# Designing a nanobody against Cmr5

Our target is Cmr5, a CRISPR type III-B/RAMP module-associated protein from Bacillota.

Target sequence: MKQVCEKENNKTKTEYRALVRSLPSMIQTNGFAAVIAFLYAKRLKNTPHQKVYQTIFDWLKQQGILNSSDKEFIEAVTKQNRDGYKRMTWETMSLLDWLKRFAEGMIEVEPIKRQEAE

Starting nanobody, numbered sequentially rather than by an antibody scheme: QLQLVESGGGLVQPGGSLRLSCEASGFTGSIIVSGWYRQAPGKQRELVAFIAVGDLTEYADSVKGRFTISRDNAKNTVYLQMNSLRPEDTAIYYCATVIRSPGPGGTSKLYWGKGTPVTVSS

The predicted pose of the binder on its target:
């Protein structure tokens, strides 16, 4: 009887969903910089931690909060002043909320359009 | 004015293939995540796949290994390559895209396409 090795993909997907679900609470409790350090410490090739770490870095560069030429995310975070740190935190929380909603399949059909009607 | 236009749906036999496209136009700002949802008659809308900034991709278990999501940033287009199609894949497929308005204090909004029907039948 063969081992059930094909469950590796299911394990990775489960870990991604769990990570994305937990990160906003961790940021609120421990702070943004601590969470980035946590992701950095746990990042390995093809892990959810590495994927989320890189996604946040790319997003913050794309939004102009971090310099597009920054190569080391953890170092770029430490260079931010109070306002930059606050902006990184807010943008990252918004990003993670949407990733969580998509990963869980819990997307509201019309949330923003109802608000715009006002 | 933002528009999300799906194309590529149609009628196909089991085992066949289709490629869906979703082009976003008429917006400013940045795409956070684009994905495909589907809804069969009498069923809840469900996630099929998404692709986020940094090329992070995820798939529903029911389509893993058969469907591939990709994008062309130059065209603001996301694709869903659907192979080995089954009757259970029959649904209206909707593009969903989250766009963040430009600048500090910008907000993110979710937009839906009109849907493109896919029928897998003998």
């Amino acid at each position: 009887m063969k081992q059930v090795c094909e469950k590796e993909n299911n394990k990775t997907k489960t870990e991604y969903r769990a990570l994305v679900r937990s990160l906003p609470s961790m940021i609120q409790t421990n702070g943004f910089a601590a969470v980035i350090a946590f992701l950095y410490a746990k990042r390995l090739k093809n892990t959810p931690h590495q994927k989320v770490y890189q996604t946040i870095f790319d997003w913050l560069k794309q939004q102009g909060i971090l310099n597009s030429s920054d190569k080391e995310f953890i170092e770029a975070v430490t260079k931010q002043n109070r306002d930059g740190y606050k902006r990184m935190t807010w943008e990252t929380m918004s990003l993670l909320d949407w990733l969580k909603r998509f990963a869980e399949g819990m997307i509201e059909v019309e949330p923003i359009k109802r608000q715009e009607a006002e | 004015q933002l528009q999300l236009v799906e194309s590529g749906g149609g009628l196909v036999q089991p085992g066949g293939s289709l490629r869906l496209s979703c082009e976003a136009s008429g917006f400013t700002g940045s795409i956070i995540v684009s994905g495909w949802y589907r809804q069969a008659p009498g069923k809840q809308r469900e996630l099929v796949a998404f692709i986020a900034v940094g090329d992070l991709t995820e798939y529903a278990d029911s389509v893993k290994g058969r469907f591939t999501i990709s994008r062309d940033n130059a065209k603001n287009t996301v694709y869903l390559q659907m192979n080995s199609l089954r009757p259970e894949d029959t649904a209206i497929y909707y593009c969903a895209t989250v766009i963040r308005s430009p600048g500090p204090g910008g907000t993110s909004k979710l937009y839906w396409g009109k849907g493109t029907p896919v029928t897998v039948s003998s």

Every structure and binding effect here is a computed prediction, with nothing measured in the laboratory.

## CDR3 and the target's E91

We begin with R100Y and K109R in the nanobody, and predicted affinity seems lower than that of the starting design, our running best. The binder's R100 lies against target W59, hydrogen-bonds to Q63 and forms a salt bridge with E91. Tyrosine touches the latter two but makes neither bond. Binder position 109 hardly meets the target, so the lost arginine is the likelier cause.

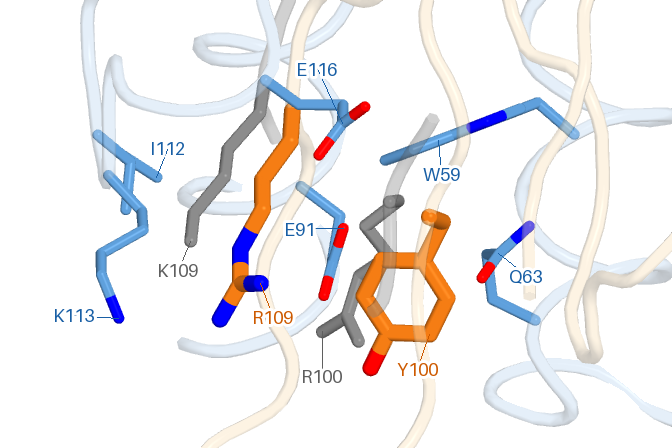
R100Y and K109R near target W59, Q63, E91 and E116, with old side chains gray, new ones orange and target residues blue. Only one of the repeated predictions is pictured each time, with dashes for its possible hydrogen bonds; the discussion ignores those that don't recur across predictions.

In round two, the affinity computed for R100H with L110F trails that of the running best. Histidine hydrogen-bonds to target E91 but gives up the salt bridge and the bond to Q63. Phenylalanine covers target W98, F102 and I107, as leucine does, and the nanobody shifts. A shorter, mostly neutral histidine may be a poor substitute for arginine.

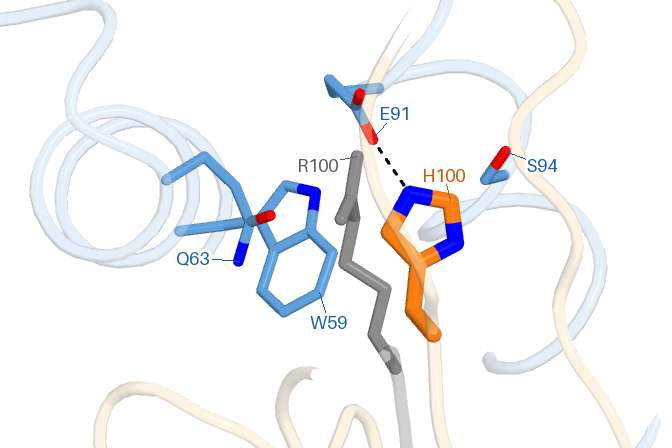
R100H beside target W59, Q63 and E91.

## Around the target's F102 and Y16

Following G35R and G54L, the target is predicted to be bound far worse than by the running best. Both glycines only graze it. Arginine now bonds to the backbone of target F102, and leucine reaches Y16, V20, T55 and L99. But the nanobody moves, and its Y37 leaves target F102 and I107. The added bulk probably displaces existing contacts.

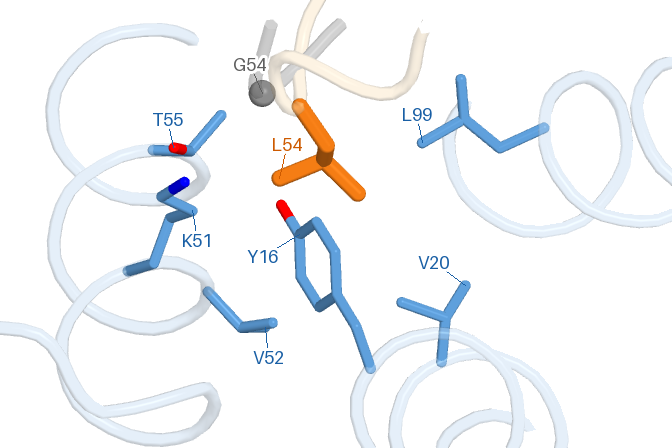
G54L among target Y16, V20, T55 and L99, with the old binder laid onto the new pose.

Next come I31D and K109V, and in silico, affinity is about on par with the running best. Either residue at binder position 31 only brushes target W59, and valine at 109 finds no lasting partner. Both positions look peripheral. Binder V53 loses its backbone bond to target T55, and we keep the starting design.

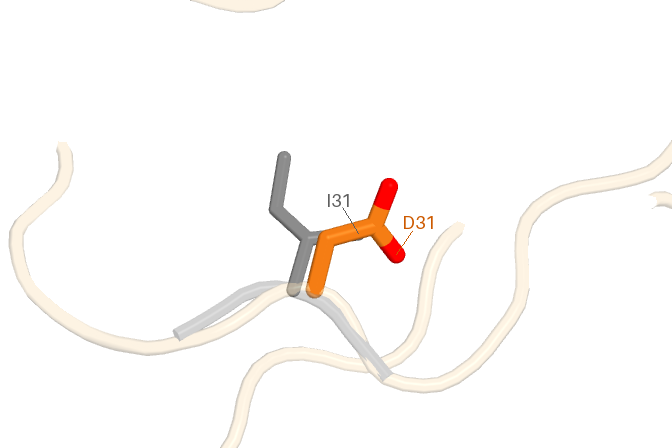
I31D, with no target residue close enough to be drawn.

Predicted binding after L56M and V98W is reduced. Methionine keeps target Y16 but trades K51 and L99 for F102. The new tryptophan touches the target's own W98 but loses valine's contact with F102. The nanobody repositions, again pulling its Y37 off target F102 and I107, which suggests crowding.

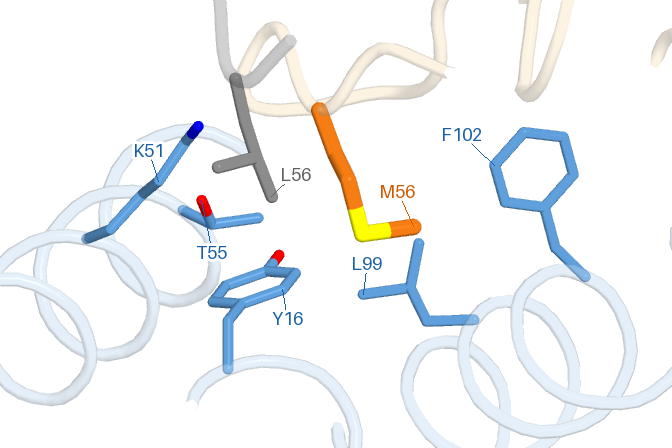
L56M near target Y16, K51, L99 and F102.

Under G54S and E58Q, the interface is expected to become stronger. Where glycine scarcely reaches target D58, serine hydrogen-bonds to it and also rests against target Q54. Glutamine lies on target Y16 just as glutamate does. The small hydroxyl offers a plausible explanation, though removing a negative charge may also matter. Both changes enter the running best.

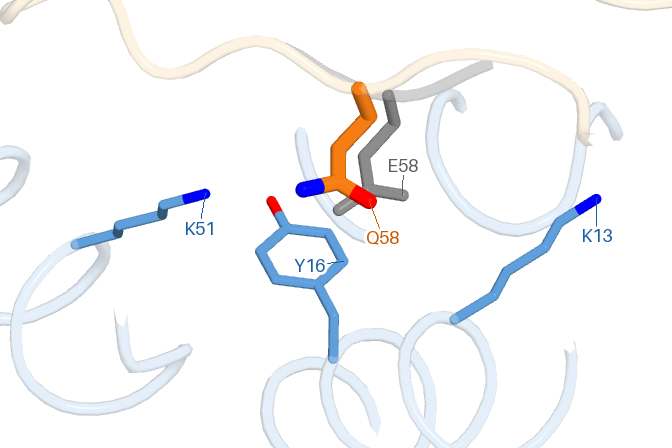
E58Q beside target K13, Y16 and K51.

With F50V and V98W, modelled affinity appears far lower than that of the running best. The binder's F50 spans target Y16, F102 and A103, whereas valine reaches only F102. Tryptophan at binder position 98 again loses target F102, and the nanobody again shifts. Shrinking one side chain while enlarging the other seems to spoil the fit around that ring.

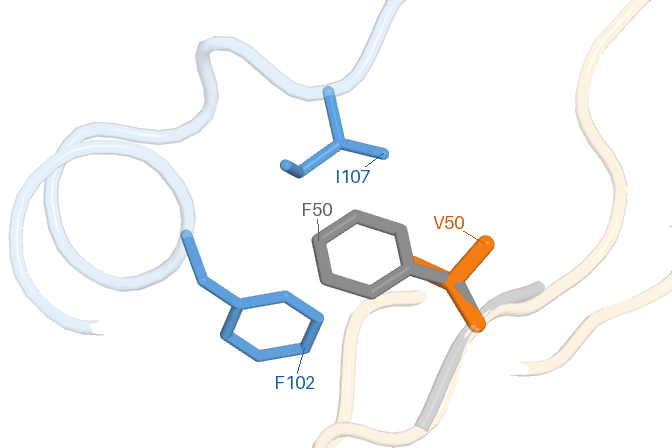
F50V near target F102 and I107, with the old binder laid onto the new pose.

## The target's W59 and its neighbors

The predicted affinity conferred by S30G and V98I falls far behind that of the running best. Beforehand, serine touches target W59 and bonds to Q63, while valine sits against target W98 and F102. The variant cannot be placed reliably, so we have no new contacts to explain the drop.

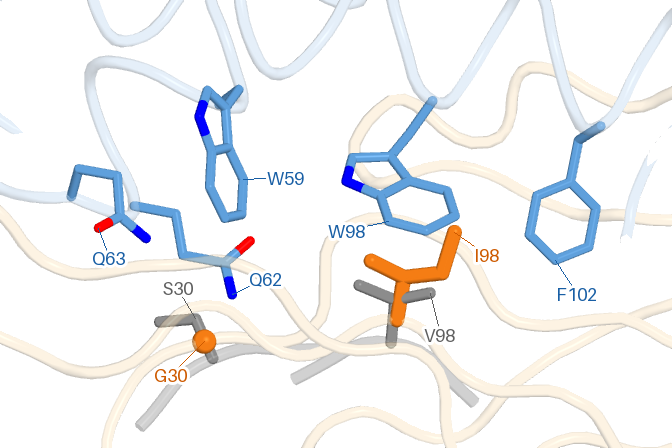
S30G and V98I with target W59, Q63, W98 and F102.

Following S30A and F50Y, we expect the target to be bound worse than by the running best. Alanine still touches target W59 but has no hydroxyl to offer Q63. Tyrosine keeps target F102 and A103, and exchanges packing against Y16 for a hydrogen bond. Binder V53 also loses its backbone bond to target T55. Either change could be responsible.

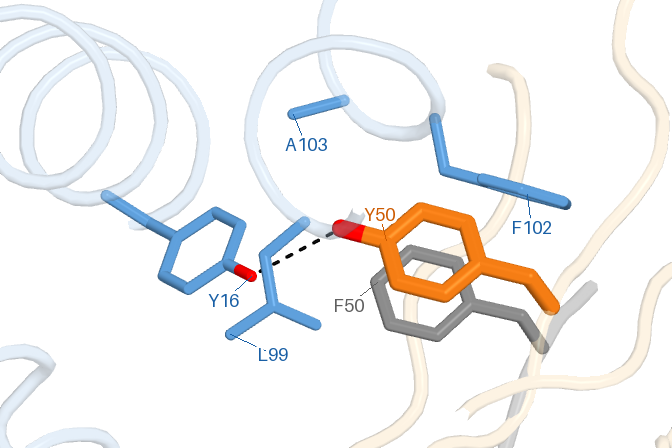
F50Y among target Y16, L99, F102 and A103.

Round ten brings V53Y and S108W, and in silico, affinity declines steeply. Tyrosine stays on target W59, as valine does, and bonds to the backbone there and at T55. Tryptophan extends serine's contact with target W98 to W59, E91, S94 and L95. Yet the nanobody moves, and its S54 loses the bond to target D58. These large rings may fit only by unseating it.

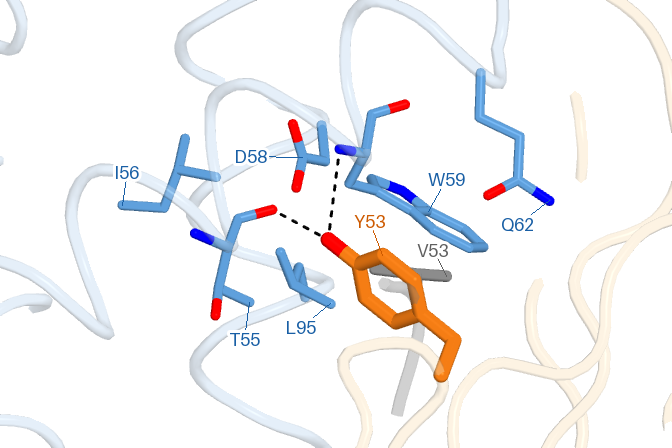
V53Y beside target T55, D58 and W59.

Binding after V33S and S54I is, by prediction, greatly reduced. We give up a valine that rests on target F102 and a serine that bonds to target D58. No dependable arrangement emerges for the variant, so we can only suspect a mismatch: a polar group facing a ring, and a greasy one facing an acid.

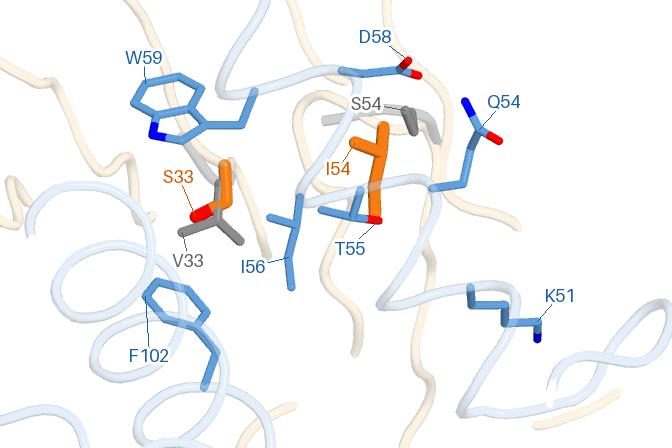
V33S and S54I with target Q54, D58 and F102, the variant laid onto the earlier design's pose.

## CDR1 and CDR2, from the target's W98 to K51

Under I32M and L56D, the modelled interface becomes stronger. Isoleucine touches target W59, while the longer, flexible methionine also reaches L95 and W98. Aspartate keeps leucine's contacts with target Y16 and K51 and adds a hydrogen bond to Y16, although binder F50 leaves that tyrosine. Broader hydrophobic packing and an acid near a lysine could both help, and we carry both changes forward.

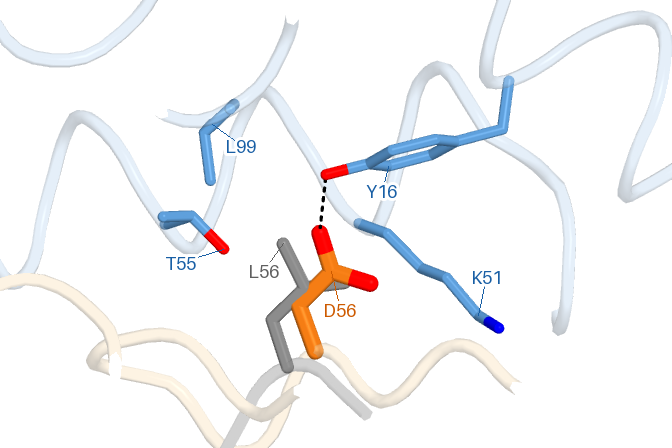
L56D near target Y16, K51, T55 and L99.

With I31L and K109R, predicted affinity seems about the same as that of the running best. Before and after, binder position 31 merely skims target W59 and Q62, and position 109 skims target W98. These side chains appear to contribute little, and neither change is kept.

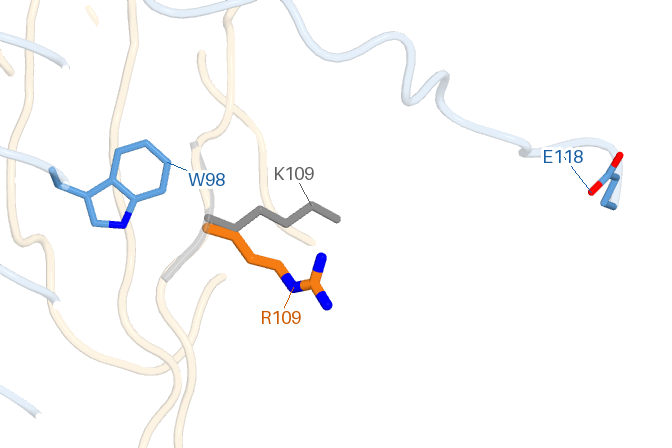
K109R with target W98 and E118.

The affinity computed for S30P with Y59D trails that of the running best. Aspartate turns a faint contact with target K13 into a salt bridge. Proline touches target W59 and Q62 but cannot make serine's bond to Q63. The bonds from binder R100 to target Q63 and from binder D56 to target Y16 also disappear, and together these losses may outweigh the new bridge.

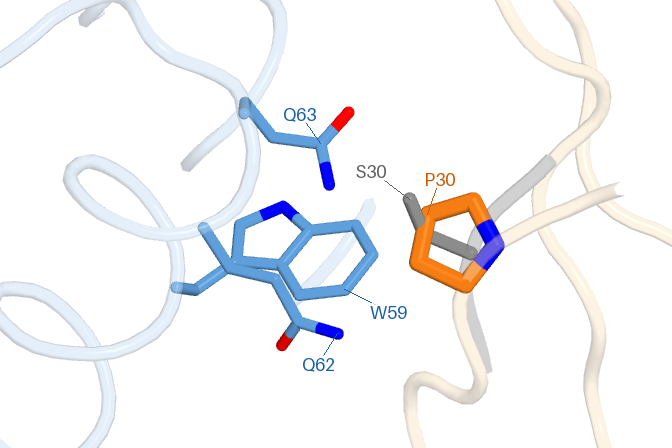
S30P beside target W59, Q62 and Q63.

Following M32L and D56L, the target is predicted to be bound less well. Leucine at binder position 32 meets target W59, L95 and W98, just like methionine. Leucine at 56 gains target L99 but loses the bond to Y16 and the negative charge beside K51. That points toward the aspartate mattering, without isolating it.

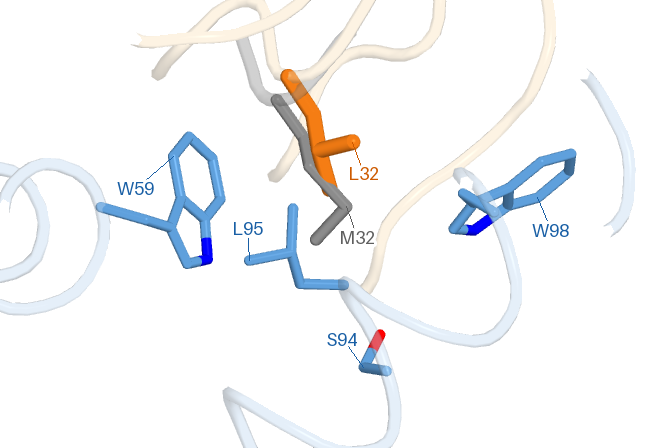
M32L among target W59, L95 and W98.

Now take S30V and M32Y: in silico, affinity declines sharply relative to the running best. Valine loses serine's hold on target W59 and Q63. Tyrosine keeps target W59 and W98 but swaps L95 for S94, and the nanobody settles differently. A rigid ring may suit this spot less well than methionine, though the missing serine could matter as much.

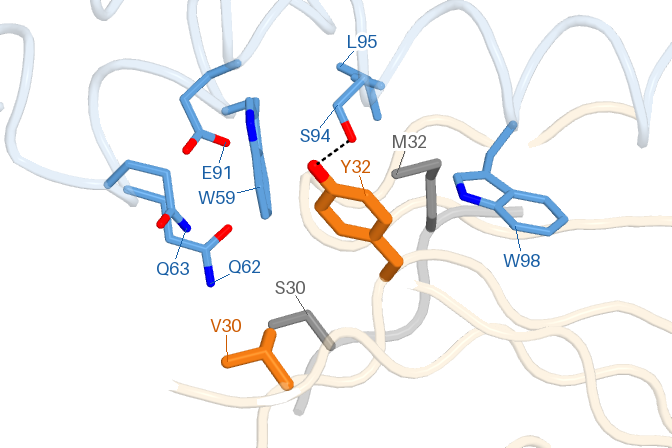
S30V and M32Y with target W59, Q63, S94, L95 and W98.

## CDR2 and the surrounding interface

Predicted binding after G35F and S54N is much reduced. Asparagine hydrogen-bonds to target D58, where serine rests against it and Q54. Phenylalanine, unlike glycine, presses on target F102 and I107, but the nanobody shifts and its Y37 loses those same residues. This echoes G35R and suggests little room at binder position 35.

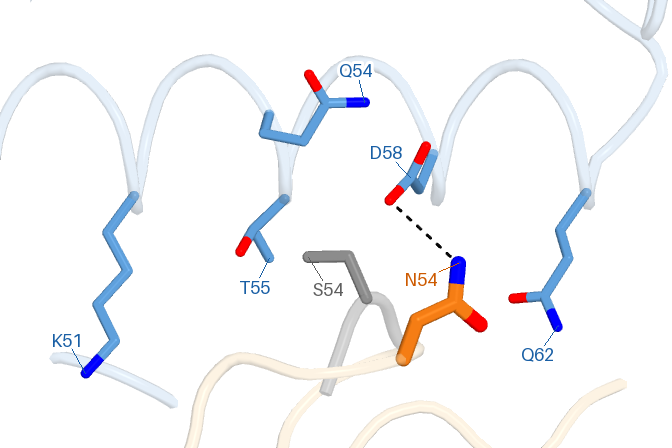
S54N near target Q54, T55 and D58.

Under V53H and R100E, the interface is expected to become far weaker. Histidine replaces a valine lying against target D58 and W59, and glutamate replaces the arginine paired with target E91. Repulsion between the acids is a reasonable guess, but the variant's placement is too uncertain to show it.

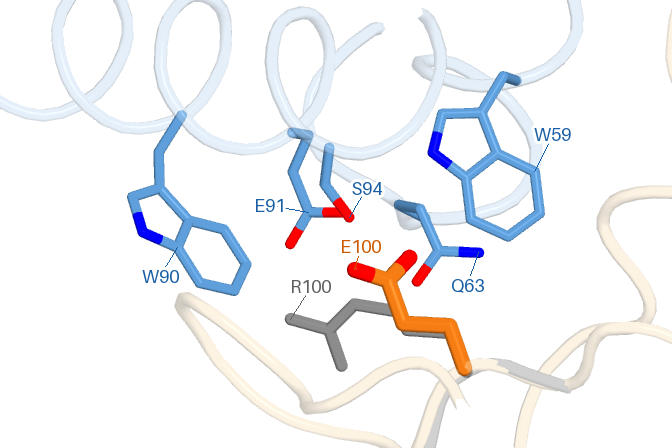
R100E with target W59, Q63 and E91, the variant laid onto the earlier design's pose.

With V33I and F50W, predicted affinity appears higher than that of the running best. Isoleucine keeps target F102 and adds W98 and L99. Tryptophan keeps target F102 and A103 and adds Y16 and L99. Meanwhile, binder D56 leaves target Y16 and forms a salt bridge with K51, and the backbone of binder I31 bonds to target Q62. Together, these modest enlargements seem to cover the hydrophobic surface more fully, and both are kept.

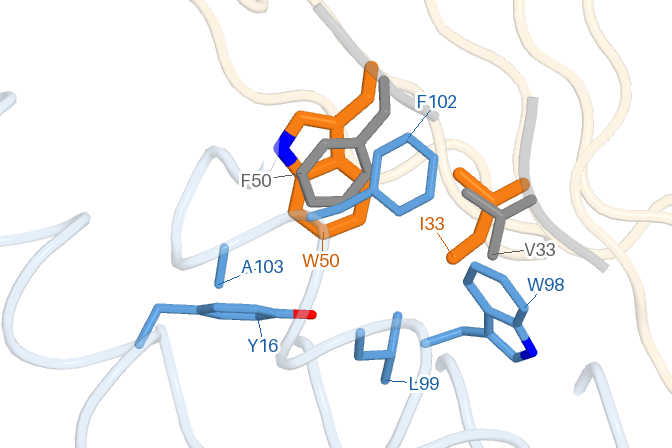
V33I and F50W against target Y16, W98, L99, F102 and A103.

## The whole interface

That gives us the best design overall. It carries I32M, V33I, F50W, G54S, L56D and E58Q, and is predicted to bind far better than the start, through a confidently modelled interface.

Final sequence: QLQLVESGGGLVQPGGSLRLSCEASGFTGSIMISGWYRQAPGKQRELVAWIAVSDDTQYADSVKGRFTISRDNAKNTVYLQMNSLRPEDTAIYYCATVIRSPGPGGTSKLYWGKGTPVTVSS

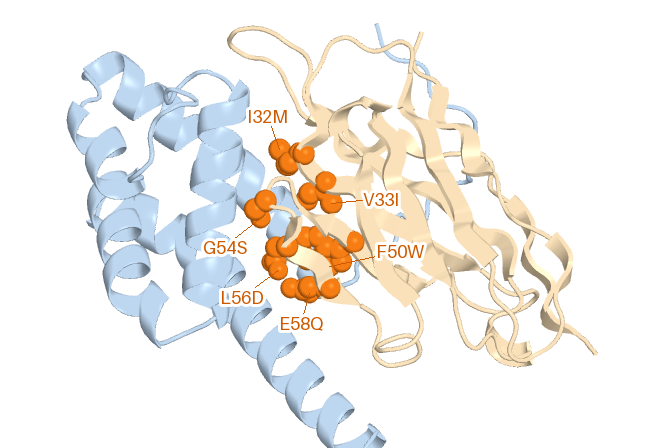
The final complex, with the target pale blue, the binder pale orange and side chains that differ from the start as orange spheres.

So what does Cmr5 want from a binder? Our changes come in pairs, so individual preferences remain inferences. The predictions favor close hydrophobic cover over target W59, L95, W98, L99 and F102. The binder supplies that with a flexible methionine at 32, isoleucine at 33, a broad aromatic at 50 and compact valines at 53 and 98, supported by Y37 and L110.

Around that core, they favor matched polar partners: binder S30 for target Q63, a small hydroxyl at binder 54 for target T55 and D58, an acid at binder 56 for target K51, and binder R100 for target E91 and Q63. Binder positions 31 and 109 look tolerant.

The predictions disfavor removing those polar partners, shrinking the binder's ring at 50, or putting bulky side chains at its positions 35, 53 and 98. Extra contacts seem to pay only when the nanobody stays seated on the target's aromatic surface.